A minibinder against a chorismate mutase/prephenate dehydratase

A tyrosine on a helix near the target's C-terminus lay among several side chains of the starting binder, a 64-residue miniprotein. The target was the bifunctional chorismate mutase/prephenate dehydratase of Hathewaya, possibly just one domain of it. All structures and binding changes described here were computed, and none was measured in a laboratory.

Target sequence: MEDIKNIRREIDNIDKELVRIFEERLNLSLKVMEYKKERSLPILDKNREEQVIKQAKENLNNIKYEEYLEDFFTKLMEISKKVQYHVGYKE

Starting binder: SMELADQFFDKYFNGELTKEDAIQFREEFLIEYERAKKEGSKEAKNEVFAIKFAFEVIKEHLSQ

Backbone model:
Amino acid sequence: MEDIKNIRREIDNIDKELVRIFEERLNLSLKVMEYKKERSLPILDKNREEQVIKQAKENLNNIKYEEYLEDFFTKLMEISKKVQYHVGYKE
Amino acid sequence: SMELADQFFDKYFNGELTKEDAIQFREEFLIEYERAKKEGSKEAKNEVFAIKFAFEVIKEHLSQ
């Protein structure tokens, strides 16, 4: 019988990968911001943000999670914009 | 200085930016944008970029 300690260990392992991927995504977001800054391109891209959510939904296997996935990516993109503003200006 | 941009983006990121705020900040940013463009320092260039970002946010906010 699987107990809660084993389940939490599995969650902890998943969380390690989530942190790694989160950092990589933020680093790429900073590179995007620098590319736009150097070329005087707009930072906000509503069409891209909509496409990111659309693609995430297409990759989702369990449709019961769709609303929560959308909330997650919306927040993730908000965090990315905060990082771009606060960290990206350090150059 | 980045003070005006920091005040604006604090409201924006916290979900507290109103249409009235956006209108008021737009007027202040127009003045600060011209000052920062003339200064030309590295810090002023960062400020110009932040103000351009702010103008994009304001445009979106007022279009809804």
């Amino acid at each position: 019988m699987e107990d809660i300690k084993n389940i939490r260990r599995e969650i902890d392992n998943i969380d390690k990968e989530l942190v790694r991927i989160f950092e990589e995504r933020l680093n790429l977001s900073l590179k995007v911001m620098e590319y736009k800054k150097e070329r005087s391109l707009p930072i906000l891209d509503k069409n891209r943000e909509e496409q990111v959510i659309k693609q995430a939904k297409e990759n989702l296997n369990n449709i019961k999670y769709e609303e929560y996935l959308e909330d997650f990516f919306t927040k993730l993109m908000e965090i990315s914009k905060k990082v771009q503003y606060h960290v990206g200006y350090k150059e | 200085s980045m003070e005006l941009a920091d005040q604006f983006f604090d409201k924006y990121f916290n979900g507290e930016l109103t249409k009235e705020d956006a209108i008021q900040f737009r007027e202040e940013f127009l003045i600060e944008y011209e000052r920062a463009k003339k200064e030309g320092s590295k810090e002023a260039k960062n400020e110009v970029f932040a103000i351009k970002f702010a103008f994009e946010v304001i445009k979106e906010h007022l279009s809804q």

The tyrosine, Tyr85, and its neighbors met the binder's first helix. The binder's third helix reached the same stretch, along with the target's helical Lys37 and its loop from Pro42 to Leu44. Every swap below was made in the binder, on the running best.

Trial 1, Asp21Glu/Leu30Lys, changed second-helix residues that had no steady target contact. Given these swaps, the model expected essentially unaltered binding. Neither replacement engaged the target, and the starting design remained the running best.

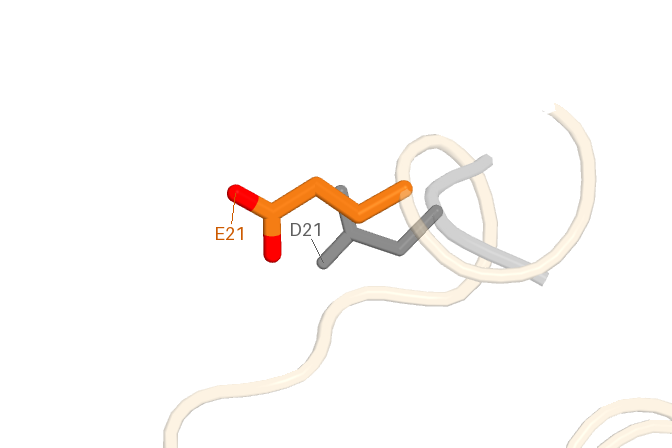
Asp21Glu, with no target residue near enough to draw; in the close-ups old side chains are gray, new ones orange and target residues blue. In every panel, a dashed line is a polar contact in that particular model; the text goes by what most predictions agree on, which may be fewer bonds.

Trial 2 made Ala50Ile/Phe53Trp in the third helix, where alanine touched the target's Tyr89 and phenylalanine its Ile43, Leu44 and Tyr85. Engagement was predicted to be enhanced, and this became the running best. Ile50 added the target's Tyr85, while Trp53 extended to its Lys81 and Gln84. The larger nonpolar side chains probably filled the space between loop and helix better, though their shares could not be separated.

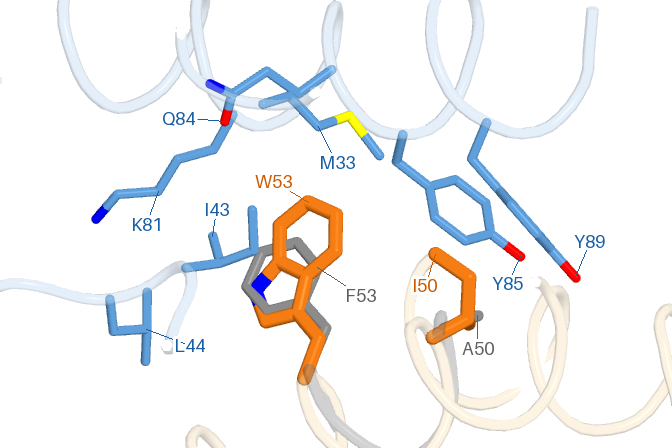
Phe53Trp and Ala50Ile with the target's Ile43, Leu44, Lys81, Gln84, Tyr85 and Tyr89.

Trial 3, Phe13Ala/Trp53Tyr, replaced that tryptophan and a first-helix ring resting on the target's Lys81, Lys82 and Tyr85. The pair was predicted to disfavor complex formation strongly. No reliable arrangement emerged, perhaps because both swaps took away surface around the same tyrosine.

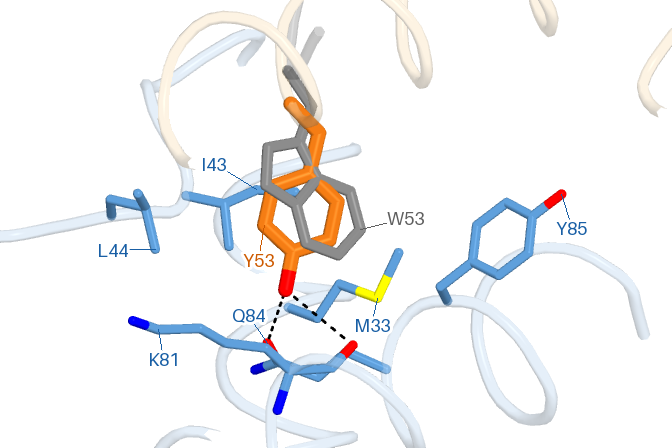
Trp53Tyr with the target's Ile43, Leu44, Lys81, Gln84 and Tyr85.

Trial 4 made Asn46Thr/Ile50Leu. The asparagine only grazed the target's Lys37 and Tyr89, while the isoleucine lay against its Tyr85 and Tyr89. The model expected greatly diminished binding and could not place the binder with confidence. Leucine branches differently from isoleucine and may have fitted poorly, but threonine could also have been responsible.

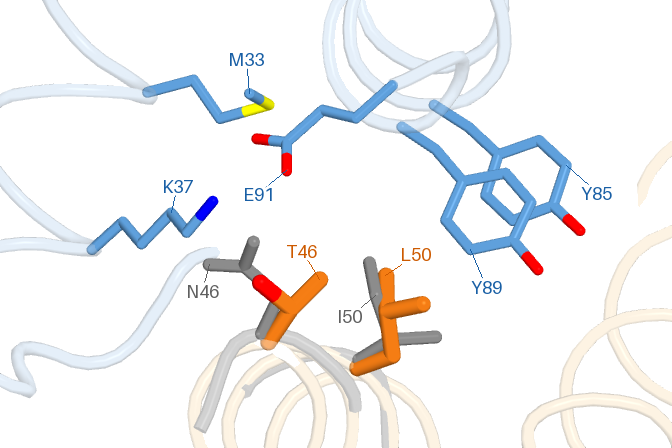
Ile50Leu and Asn46Thr with the target's Lys37, Tyr85 and Tyr89.

Trial 5, Trp53His/Glu56Leu, altered the tryptophan and a glutamate that hydrogen-bonded to the backbone of the target's Ile43 and Leu44. Predicted engagement was severely impaired, leaving no dependable pose. Histidine offers less nonpolar surface, and a leucine side chain cannot hydrogen-bond, so the hold on the loop plausibly suffered twice.

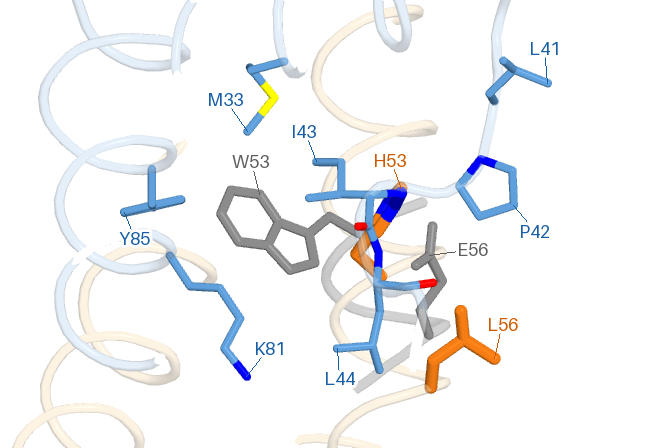
Trp53His and Glu56Leu with the target's Pro42, Ile43, Leu44 and Tyr85.

Trial 6 made Ala5Phe/Asn46Leu, at an alanine whose backbone hydrogen-bonded to the target's Tyr85 and at the lightly engaged asparagine. Complex formation was predicted to be about unaffected, and the running best stood. Phe5 kept the bond and covered the target's Tyr85 and Tyr89, and Leu46 met its Lys37. Losses may have offset these gains, since Ile50 left the target's Tyr85 and Trp53 its Gln84.

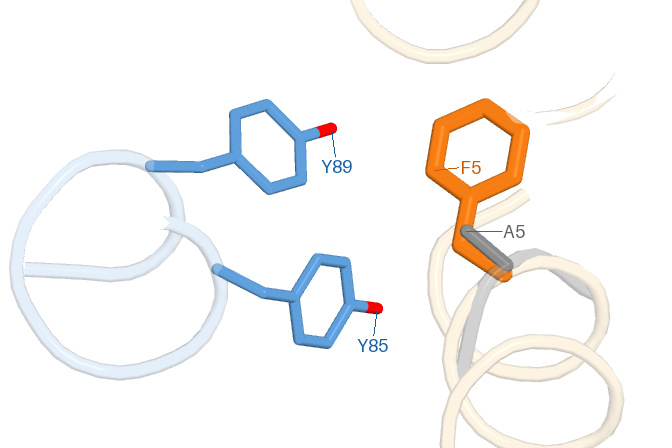
Ala5Phe with the target's Tyr85 and Tyr89.

Trial 7, Phe9Leu/Ile50Val, changed first- and third-helix residues that both leaned on the target's Tyr85. The model expected much weaker binding and found no convincing complex. Trimming both side chains probably left the tyrosine poorly enclosed.

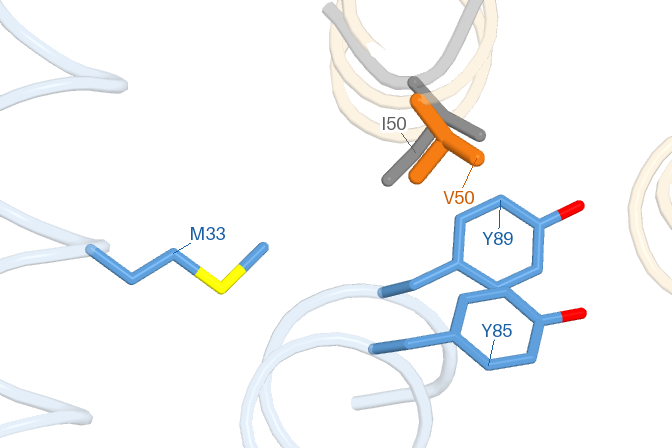
Ile50Val with the target's Met33, Tyr85 and Tyr89.

Trial 8, Phe9Tyr/Phe49Tyr, added hydroxyls to the ring on the target's Tyr85 and to a third-helix ring on its Met33, Lys37 and Ile43. Predicted engagement was impaired. Tyr9 kept its partner. Tyr49 reached the target's Tyr89 and hydrogen-bonded to its Leu41 backbone but left Met33, while the binder's Met2 and Asp6 lost the target's Lys90. The new bond apparently did not repay the disturbed packing.

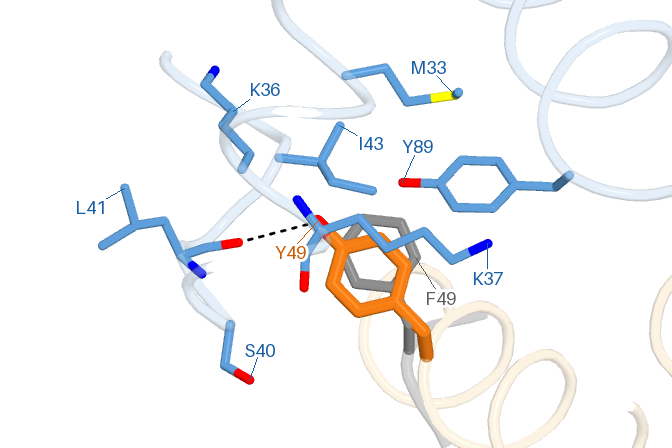
Phe49Tyr with the target's Met33, Lys37, Leu41, Ile43 and Tyr89.

Trial 9 made Glu47Arg/Glu56Gln in the third helix, where the first glutamate brushed the target's Tyr89 and the second held its loop. The swaps were predicted to favor complex formation and were carried forward. Arg47 remained peripheral, and Gln56 kept the packing on the target's Pro42 and Leu44 and the backbone hydrogen bonds. A neutral amide may be cheaper to bury there, but the unchanged contacts did not explain the gain.

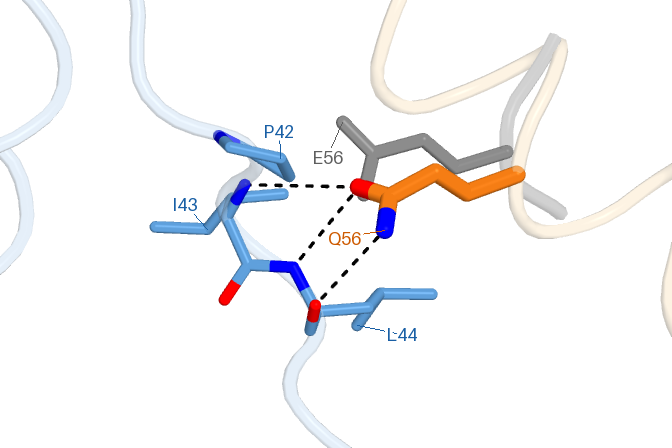
Glu56Gln with the target's Pro42, Ile43 and Leu44.

Trial 10, Phe9His/Phe49Trp, replaced the rings lying on the target's Tyr85 and on its Met33, Lys36, Lys37 and Ile43, respectively. The model expected sharply diminished binding, with no trustworthy pose. Histidine may have been too polar for its place, or tryptophan too bulky.

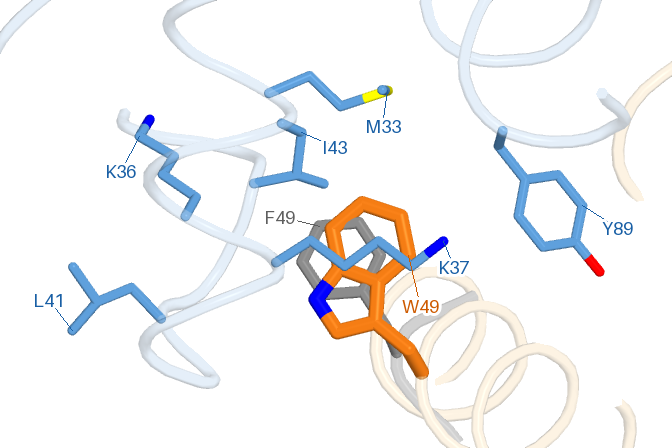
Phe49Trp with the target's Met33, Lys36, Lys37 and Ile43.

Trial 11 made Ala36Leu/Lys59Glu in the second and third helices, at positions without steady target contact. Engagement was predicted to be enhanced, giving a new running best. Both positions stayed clear of the target, yet the binder's Glu3 now packed against and hydrogen-bonded to the target's Tyr89 and formed a salt bridge with its Lys90. The effect was presumably indirect, perhaps through the binder's own packing or charge.

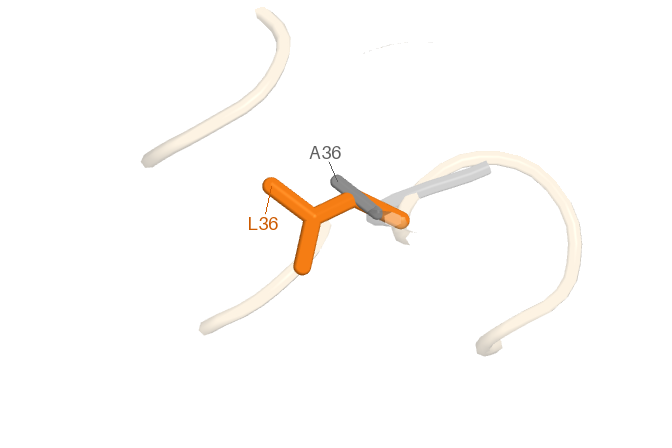
Ala36Leu, with no target residue near enough to draw.

Trial 12, Phe49Leu/Glu60Ser, removed the ring on the target's Met33, Lys36, Lys37 and Ile43, and a third-helix glutamate that skimmed its Leu44. The pair was predicted to disfavor complex formation heavily. Leu49 gained the target's Ser40 but lost Met33 and Lys36, and the binder's Glu3 contacts vanished. A hydrogen bond from Ser60 to the target's Lys46 seemingly could not compensate.

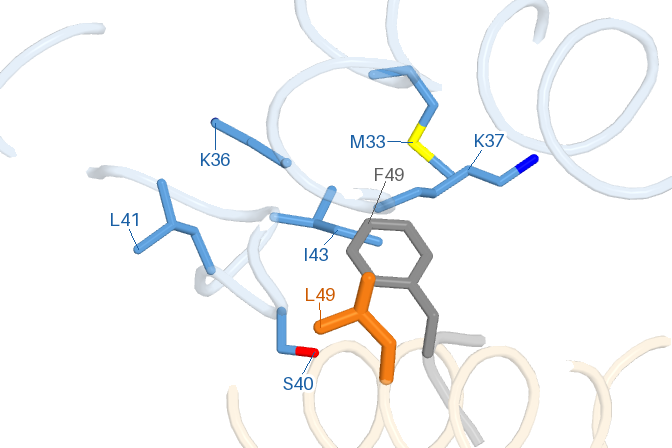
Phe49Leu with the target's Met33, Lys36, Lys37, Ser40 and Ile43.

Trial 13, Asp6Gly/Phe49Leu, changed the same ring and a first-helix aspartate that hydrogen-bonded to the target's Tyr85 and paired with its Lys90. The model expected far weaker binding. Gly6 kept only the backbone bond, and Leu49 touched just the target's Ser40, Leu41 and Ile43. The binder's Asp10 took up the lysine as Glu3 disengaged. Lost anchoring at both positions was a likely cause, and glycine also destabilizes helices.

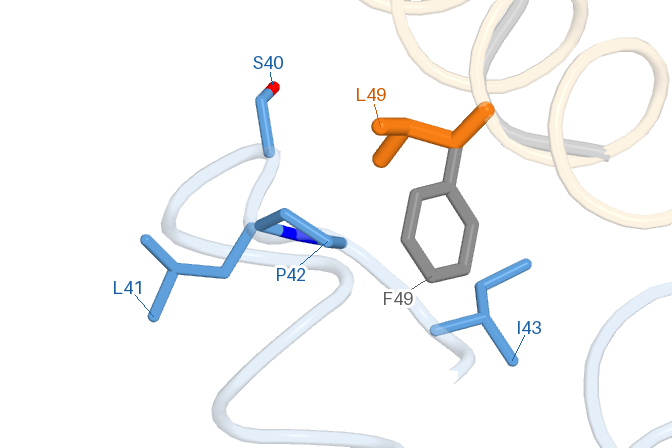
Phe49Leu with the target's Ser40, Leu41, Pro42 and Ile43, the old binder laid onto the new pose.

Trial 14, Phe9Ile/Phe49Tyr, again altered the rings on the target's Tyr85 and beside its Met33. Predicted engagement was badly impaired, and the binder's placement became uncertain. Tyr49 had allowed a pose in trial 8, which cast suspicion on isoleucine's lack of a flat face, although the running best had since changed.

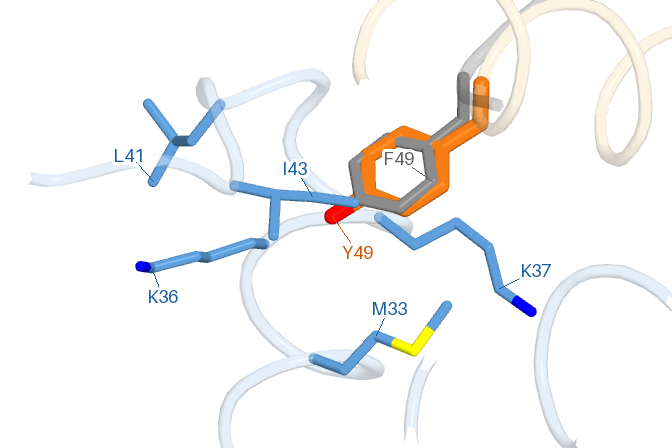
Phe49Tyr with the target's Met33, Lys36, Lys37, Leu41 and Ile43.

Trial 15 made Phe13Leu/Asn46Lys. The ring by now covered the target's Lys81, Lys82, Tyr85 and His86, and the asparagine hydrogen-bonded to its Lys37. The swaps were predicted to disfavor complex formation. Leu13 missed the histidine, the binder's Lys46 turned to the target's Tyr89 and its backbone, and Glu3 let go. Leucine's shorter reach, or repulsion between the lysines, may have contributed.

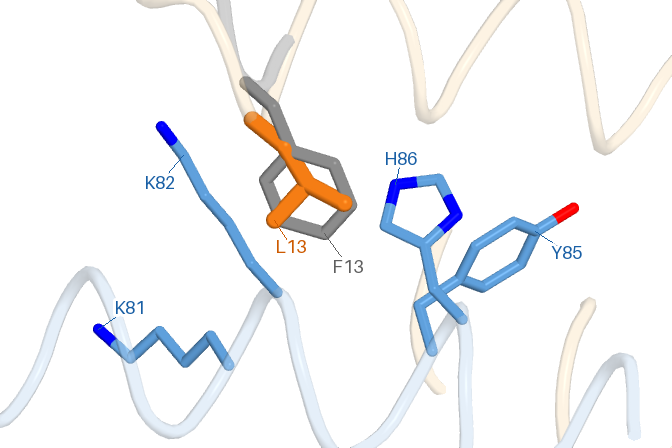
Phe13Leu with the target's Lys81, Lys82, Tyr85 and His86.

Trial 16, Asn46Gln/Phe49His, changed neighbors that both touched the target's Lys37. The model expected greatly diminished binding. Gln46 moved to the target's Tyr89, and His49 hydrogen-bonded to that tyrosine and the Leu41 backbone. The target's Met33 and the binder's Glu3 dropped out, again suggesting that polar bonds were a poor substitute for phenylalanine's fit.

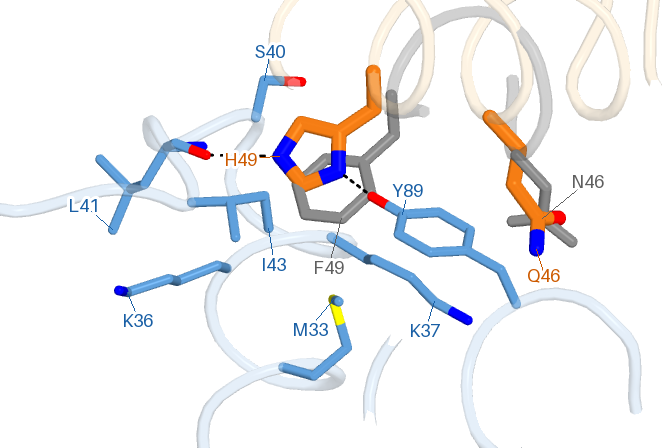
Phe49His and Asn46Gln with the target's Met33, Lys37, Leu41, Ile43 and Tyr89.

Trial 17, Phe9Trp/Phe49Leu, enlarged the ring on the target's Tyr85 and removed the one by its Met33. Engagement was predicted to be severely impaired. Trp9 still met the tyrosine, but the binder's Ala5 lost its bond there and Glu3 left the target's Tyr89. Leu49 again missed the target's Met33 and Lys36. Extra bulk may have shifted the first helix while packing thinned along the third.

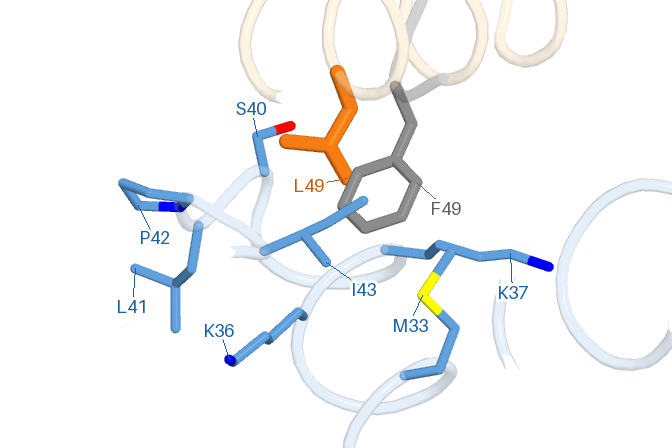
Phe49Leu with the target's Met33, Lys36, Lys37, Ser40 and Ile43.

Trial 18, Asp6Asn/Ile50Val, changed the aspartate bonded to the target's Tyr85 and Lys90 and the isoleucine against its Tyr85 and Tyr89. The pair was predicted to disfavor complex formation strongly. Asn6 kept the hydrogen bonds but not the salt bridge, Val50 reached only Tyr89, and Glu3 disengaged. The missing charge and methyl group may both have mattered.

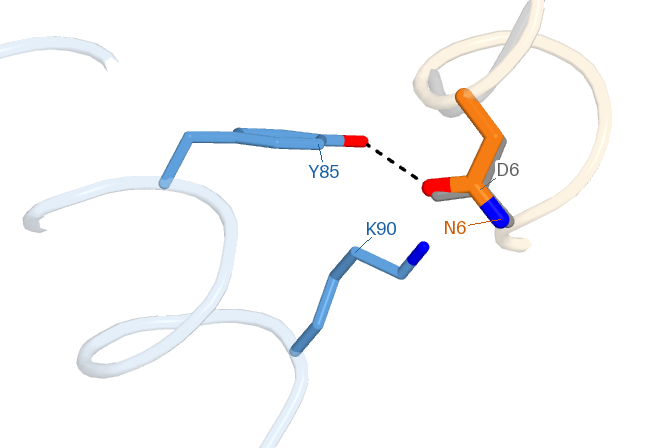
Asp6Asn with the target's Tyr85 and Lys90.

Trial 19, Phe9Tyr/Phe13Leu, replaced both first-helix rings on the target's Tyr85, the second of which also touched its Lys81, Lys82 and His86. The model expected much weaker binding. Tyr9 stayed on the tyrosine, Leu13 again fell short of the histidine, and Glu3 lost its partners. These modest changes may together have unsettled the first helix.

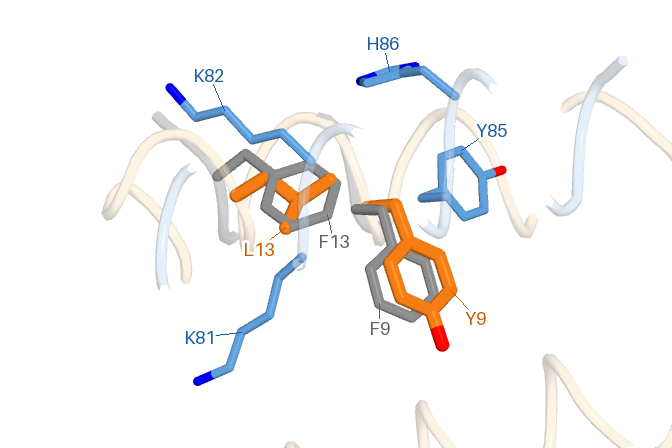
Phe13Leu and Phe9Tyr with the target's Lys81, Lys82, Tyr85 and His86.

The best design overall came from trial 11 and carried Ala36Leu/Glu47Arg/Ala50Ile/Phe53Trp/Glu56Gln/Lys59Glu. It was predicted to bind far better than the start, through a confidently modelled interface.

Final binder: SMELADQFFDKYFNGELTKEDAIQFREEFLIEYERLKKEGSKEAKNRVFIIKWAFQVIEEHLSQ

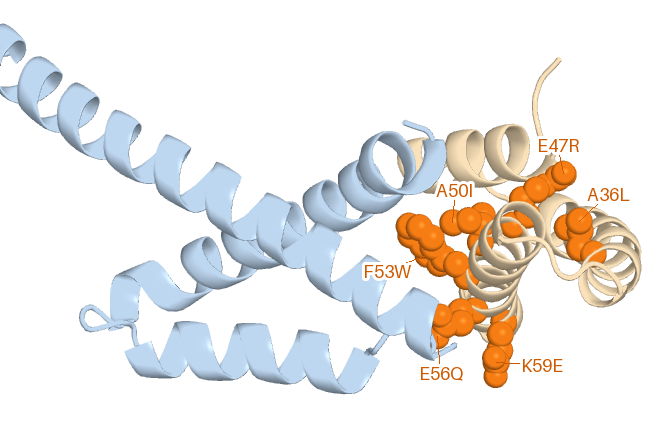
The final complex, with the target pale blue, the binder pale orange and side chains that differ from the start as orange spheres.

The predictions favored enclosing the target's Tyr85 with Phe9, Phe13, Ile50 and a large Trp53 that also reached the target's Ile43 and Leu44. They favored phenylalanine at binder position 49, against the target's Met33, Ile43 and nearby lysines. Around this nonpolar core, the preferred design offered Gln56 to the loop backbone, Asn46 to the target's Lys37, acidic Glu3 and Asp6 to its Lys90, and the backbone of residues 5 and 6 to its Tyr85.

Because swaps came in pairs, these preferences remained inferences. The predictions argued against shrinking or reshaping the core side chains, removing the charge at position 6, and trading close packing for extra hydrogen bonds. Every design that replaced Phe9, Phe13 or Phe49 fared worse, whether the substitute was smaller, larger or more polar.